Varying a minibinder against L-ornithine N(alpha)-acyltransferase

The starting design was a helical minibinder of 63 residues, sitting with its second and third helices against L-ornithine N(alpha)-acyltransferase from Hyphomicrobiales. Every structure and outcome described here came from computational prediction, not from measurement.

Target sequence, possibly a single domain of the enzyme: MPGLRLRAPLGPLPDGGGDPVLGRIGSLEVRLARTVGEVKRAQELRYRVFYEEMAAIADARTLMTRRDSDAFDPICDHILVVDHDAQEPRAFGRRAPRIVGTYRLLRQDVAERHDGFYTANEFDLRALLDRHRSKRFLELGRSCVLPDYRGKRTVELLWQGVWAYVLRHRIDVMIGCASFEGTNPHRLALPLAFLHHKARASLDWRVRALPGRYVEMNRLAPEALDARAAIAAMPPLIKGYLRLGAMIGDGAVVDHQFGTTDVCMIMPVETISPRYINYYGADAGRRAA

Starting binder sequence: PTAAEIVNDEANKNDLEEFLDAVEDLQLDGKTDEEVVEYLLSYFKDQGDTKLYNLFAAWVELQ

The binder's second helix formed salt bridges with target Lys40 and Arg94 and lay against target Arg34 and Thr35. Side chains from both helices gathered around Phe92, in a target loop, while the third helix and the binder's far end met target Leu6. Each design below was made from the best one so far, the working design, and compared with it.

The first design was p.Asp25Ile/p.Leu40Lys. Binder Asp25, in the second helix, had formed a salt bridge with target Arg94, and Leu40, in the third, had rested on target Phe92. The predicted effect was to weaken binding greatly, and the pair was dropped. The variant could not be placed reliably on the target. Losing a charge pair and putting lysine beside an aromatic ring were both plausible costs, though neither was tested alone.

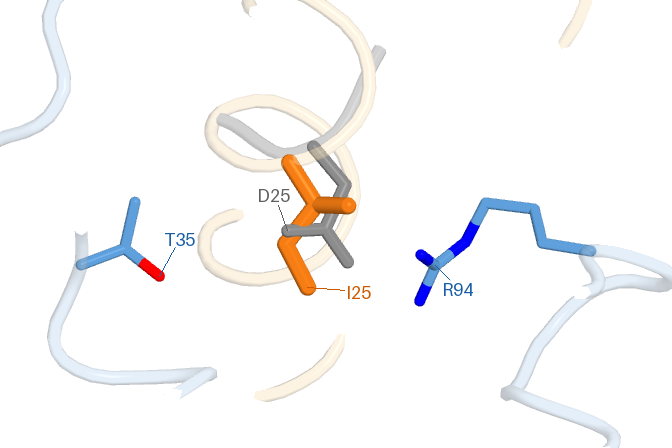
The p.Asp25Ile variant laid onto the earlier pose near target Thr35 and Arg94, with the old side chain gray, the new one orange and target residues blue. Only one of the repeated predictions is pictured each time, with dashes for its possible hydrogen bonds; a bond that most other predictions lack is treated as absent in the text.

Next, p.Leu26Glu/p.Leu28Asp changed two leucines in the binder's second helix, which had touched target Arg94 and Arg34, respectively. Of the two designs, the better predicted binder was the working design, which stayed. No dependable pose emerged for the variant. Acids might seem natural partners for arginine, but its side chain also has a nonpolar stretch that the leucines may have covered.

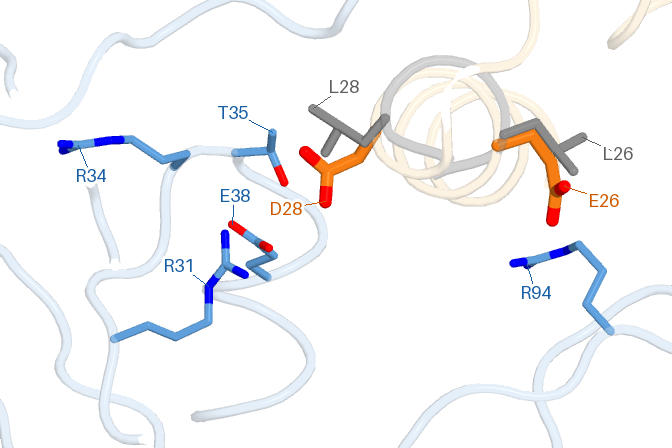
The mutations p.Leu26Glu/p.Leu28Asp, with target Arg34, Thr35 and Arg94 among the residues drawn.

In p.Phe19Ile/p.Lys51Tyr, binder Phe19 had leaned on target Phe92 from the second helix, while Lys51, in the fourth, had no lasting target contact. Predicted affinity improved, and this became the working design. Ile19 still met Phe92, Tyr51 made no steady contact, and binder Glu18 gained packing against target Ala91. The smaller isoleucine may have let the target loop settle closer, although the credit belonged to the pair.

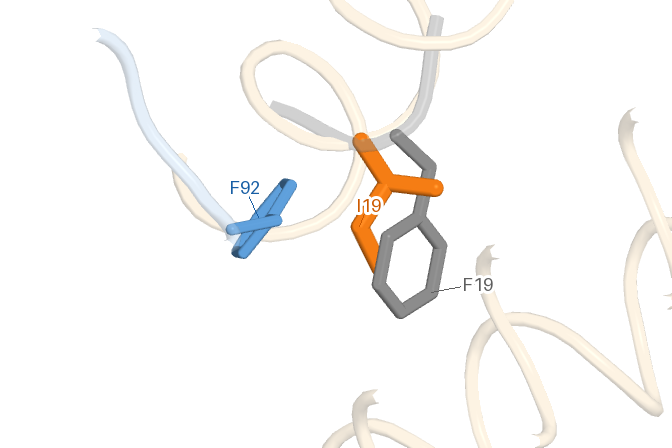
The mutation p.Phe19Ile beside target Phe92.

The design p.Asp33Thr/p.Tyr39Phe altered the third helix. Binder Asp33 had lain against target Leu4, Arg5 and Leu6, hydrogen bonding to the Leu6 backbone. Binder Tyr39 had bonded to the backbone of target Phe92 and touched Arg94. With these mutations applied, modelled binding went down, so neither was kept. Thr33 touched target Met1 instead, and binder Leu28 lost a contact with target Thr35. Phe39 still met Arg94 but lacked the hydroxyl for the backbone bond, a likely part of the cost.

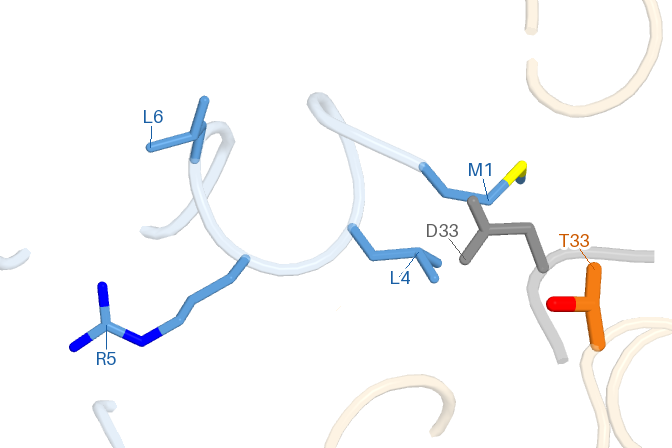
The mutation p.Asp33Thr with target Met1, Leu4, Arg5 and Leu6.

Then came p.Glu18Ile/p.Phe44Arg. Binder Glu18, in the second helix, had contacted target Ala91 and Phe92, and binder Phe44, in the third, had also met Phe92. The direction of predicted binding was steeply downward, and the working design stood. The variant's position was too uncertain to read contacts from. A charged arginine may have disrupted the nonpolar cluster around Phe92, but the isoleucine could also have contributed.

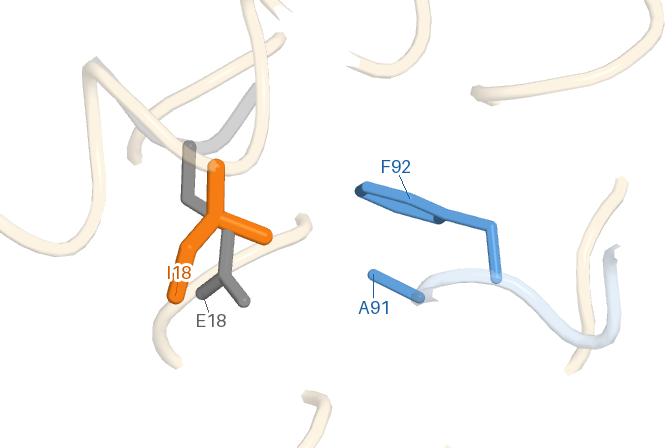
The mutation p.Glu18Ile beside target Ala91 and Phe92.

With p.Ile19Phe/p.Leu28Glu, the second helix regained its original phenylalanine and took on an acid. In the working design, Ile19 touched target Phe92 and Leu28 rested on target Thr35. Together the mutations weakened computed binding and were set aside. Phe19 met Phe92, but Glu28 only grazed Thr35. Binder Glu18 lost target Ala91, while binder Glu24 gained a hydrogen bond to the backbone of target Gly37. The Ala91 contact had thus come and gone with Ile19, suggesting that isoleucine suited this loop.

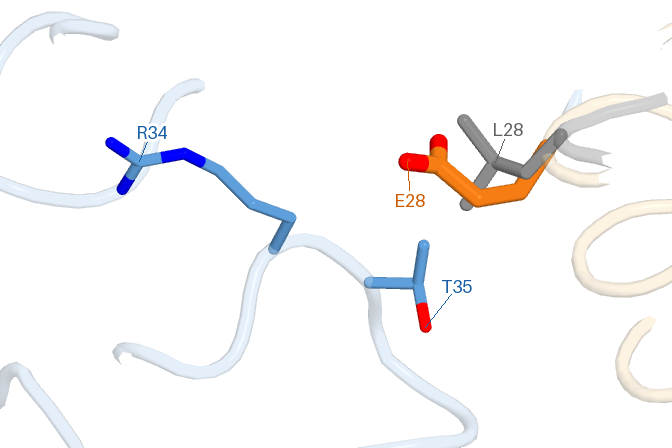
The mutation p.Leu28Glu near target Arg34 and Thr35.

On the same helix, p.Ala22Glu/p.Leu28Trp enlarged two side chains. Binder Ala22 had sat against target Phe92 and Arg94, and Leu28 against target Thr35. The working design was by far the better predicted binder of the two and was retained. No clear binding arrangement was found for the variant. There may have been little room for glutamate where a methyl group had fitted, and the bulky tryptophan may have added crowding.

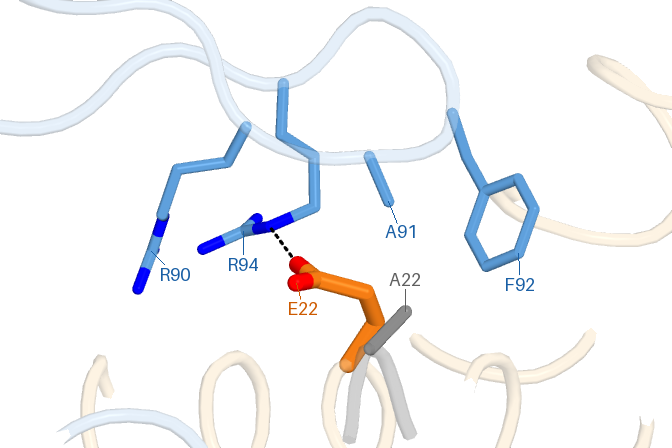
The mutation p.Ala22Glu with target Arg90, Ala91, Phe92 and Arg94.

The single mutation p.Asp33Phe replaced the third-helix aspartate that lay along target Leu4 to Leu6 and bonded to the Leu6 backbone. Predicted affinity held about steady, and the mutation was not adopted. The pose shifted, Phe33 found no stable partner, and binder Val36 lost target Leu6. The aspartate's contacts were apparently dispensable, hinting that the earlier decline with threonine here owed something to the accompanying change at Tyr39.

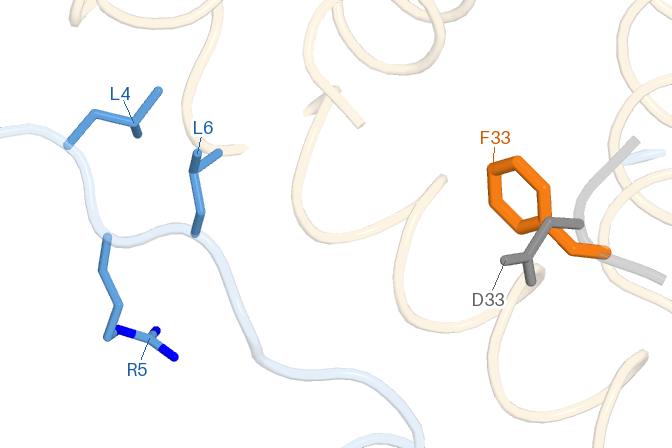
The mutation p.Asp33Phe with target Leu4, Arg5 and Leu6.

In p.Glu17Tyr, an aromatic ring replaced a second-helix glutamate that had formed a salt bridge with target Lys40. With this change, expected binding went down, so Glu17 stayed. Tyr17 only brushed the lysine. The likely reason was that a neutral side chain could not supply the lost attraction between opposite charges.

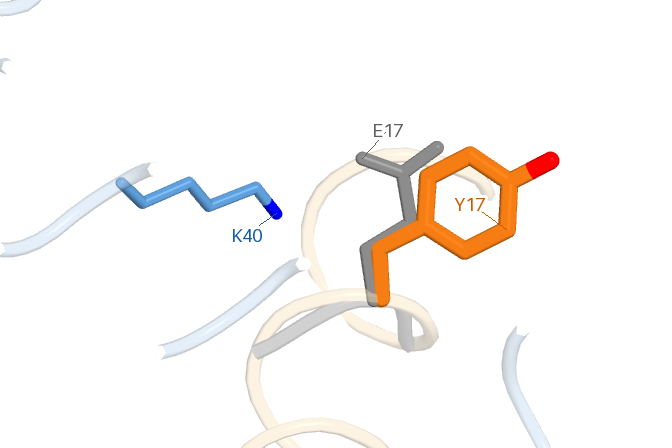
The mutation p.Glu17Tyr near target Lys40.

The design p.Glu10Pro/p.Leu52Arg changed binder Glu10, early in the second helix and without a steady target contact, and Leu52, which skimmed target Phe92 from the fourth. Predicted binding moved upward, making this the working design. Arg52 packed against Phe92, binder Glu34 picked up target Met1, and Pro10 had no regular partner. Arginine can lie against an aromatic ring, and proline can stabilize the start of a helix, so either might have helped.

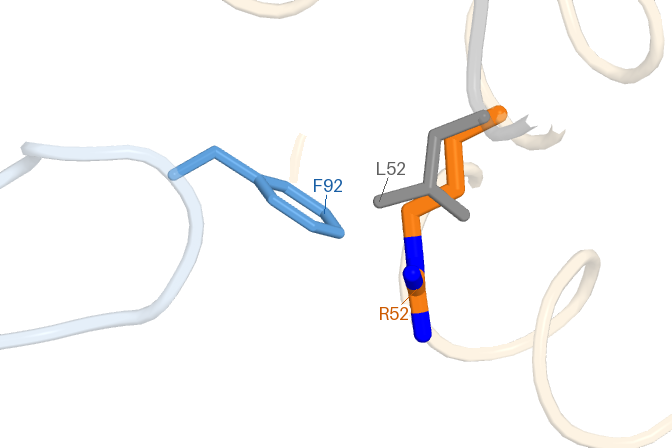
The mutation p.Leu52Arg beside target Phe92.

Next was p.Glu34Gln/p.Gln63Arg. Binder Glu34, in the third helix, had touched target Met1, and the binder's terminal Gln63 had hydrogen bonded to the backbone of target Arg7. The mutations left modelled binding much as it was and were not carried forward. Gln34 had no persistent contact, Arg63 lightly touched target Leu4 to Leu6, and binder Leu20 lost target Pro9. These contacts near the start of the target chain seemed to count for little.

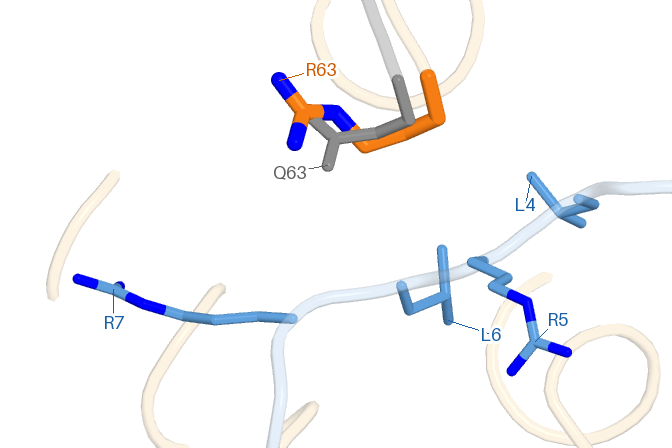
The mutation p.Gln63Arg with target Leu4, Arg5, Leu6 and Arg7.

The mutation p.Tyr39Glu replaced the third-helix tyrosine that bonded to the backbone of target Phe92 and lay against Arg94. Between variant and working design, the prediction strongly favored the working design, which remained. Glu39 made no steady target contact. Binder Leu20 and Glu34 lost target Pro9 and Met1, respectively, although binder Glu24 gained a hydrogen bond to target Thr35. A negative charge near Arg94 apparently could not stand in for tyrosine's ring and reach.

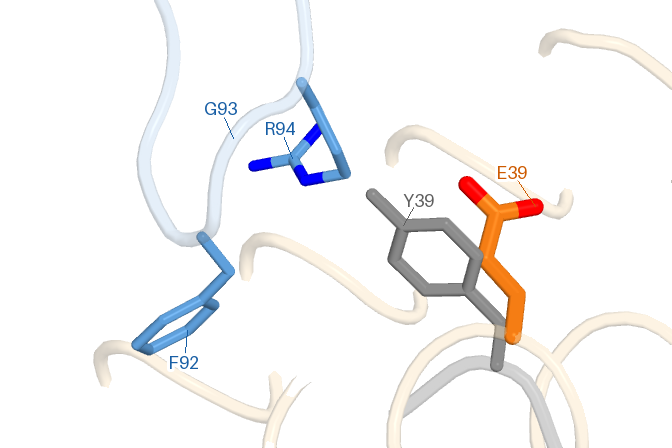
The mutation p.Tyr39Glu with target Phe92, Gly93 and Arg94.

With p.Leu28Ala, the binder's second helix lost a leucine that by then made only glancing contact with target Arg34 and Thr35. Computed affinity improved, and the variant became the working design. Ala28 packed against Arg34 and hydrogen bonded to it through its own backbone. Binder Asp29 gained a salt bridge to Arg34, while binder Asp25 hydrogen bonded to target Thr35 and binder Glu24 to the backbone of target Val36. The smaller side chain probably let the helix approach closely enough for these neighbors to engage.

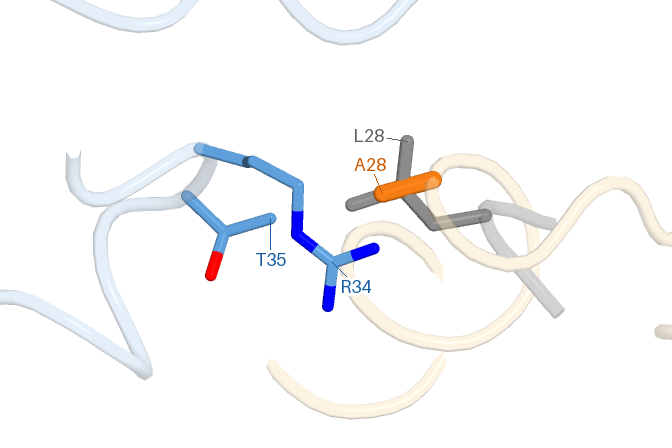
The mutation p.Leu28Ala near target Arg34 and Thr35.

The design p.Glu18Leu/p.Ala28Ile put branched nonpolar side chains on the second helix, where Glu18 had touched target Ala91 and Phe92 and Ala28 had engaged target Arg34. Once both were applied, predicted binding fell, and they were discarded. Leu18 kept the same partners, but Ile28 rested on target Thr35 instead. The bond from binder Glu24 to target Val36 disappeared, as did the bridge from binder Asp29 to Arg34. That fitted the idea that bulk at position 28 held the helix away, though Leu18 could not be cleared.

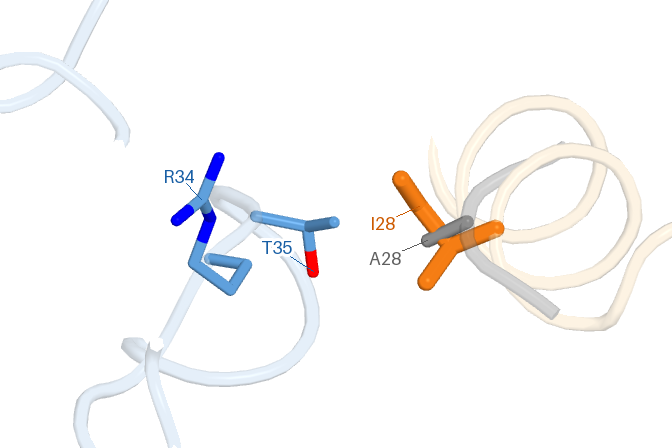
The mutation p.Ala28Ile near target Arg34 and Thr35.

The best design overall carried p.Glu10Pro/p.Phe19Ile/p.Leu28Ala/p.Lys51Tyr/p.Leu52Arg. It was predicted to bind far better than the start, with a confidently modelled interface.

Its sequence: PTAAEIVNDPANKNDLEEILDAVEDLQADGKTDEEVVEYLLSYFKDQGDTYRYNLFAAWVELQ

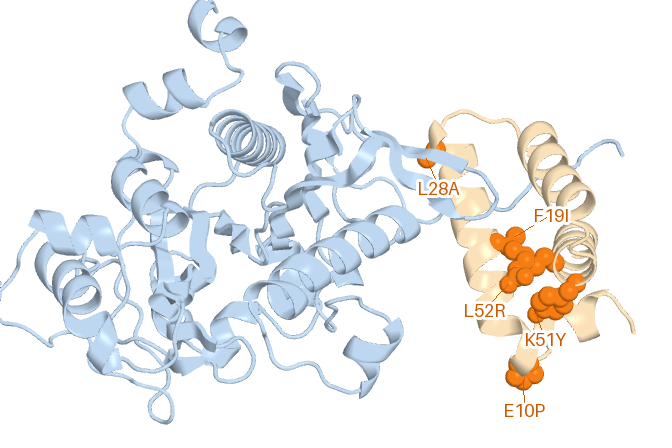
The whole final complex, with the target pale blue, the binder pale orange and side chains that differ from the start as orange spheres.

Against this target, the predictions favored a largely nonpolar cradle for target Phe92, built from binder Ile19, a small Ala22, Leu40, Tyr43 and Phe44, with Glu18 and Arg52 alongside. Ile19 and Arg52 each arrived with another mutation, so their separate worth remained uncertain. Single mutations gave firmer support to three binder residues: tyrosine at 39 to reach the target loop's backbone, glutamate at 17 to pair with target Lys40, and alanine at 28 to fit against target Arg34. Binder aspartates at 21, 25 and 29 completed the charge pairing with target Lys40, Arg94 and Arg34, respectively, while positions 33, 34 and 63 appeared more forgiving.

The predictions disfavored designs that put charges at binder positions 22, 26, 39, 40 or 44, removed the acids at 17 or 25, or placed side chains larger than alanine at 28, though much of that evidence came from paired mutations. They favored keeping the packing around target Phe92 and Arg94 intact and leaving room for the second helix's acids to reach their partners.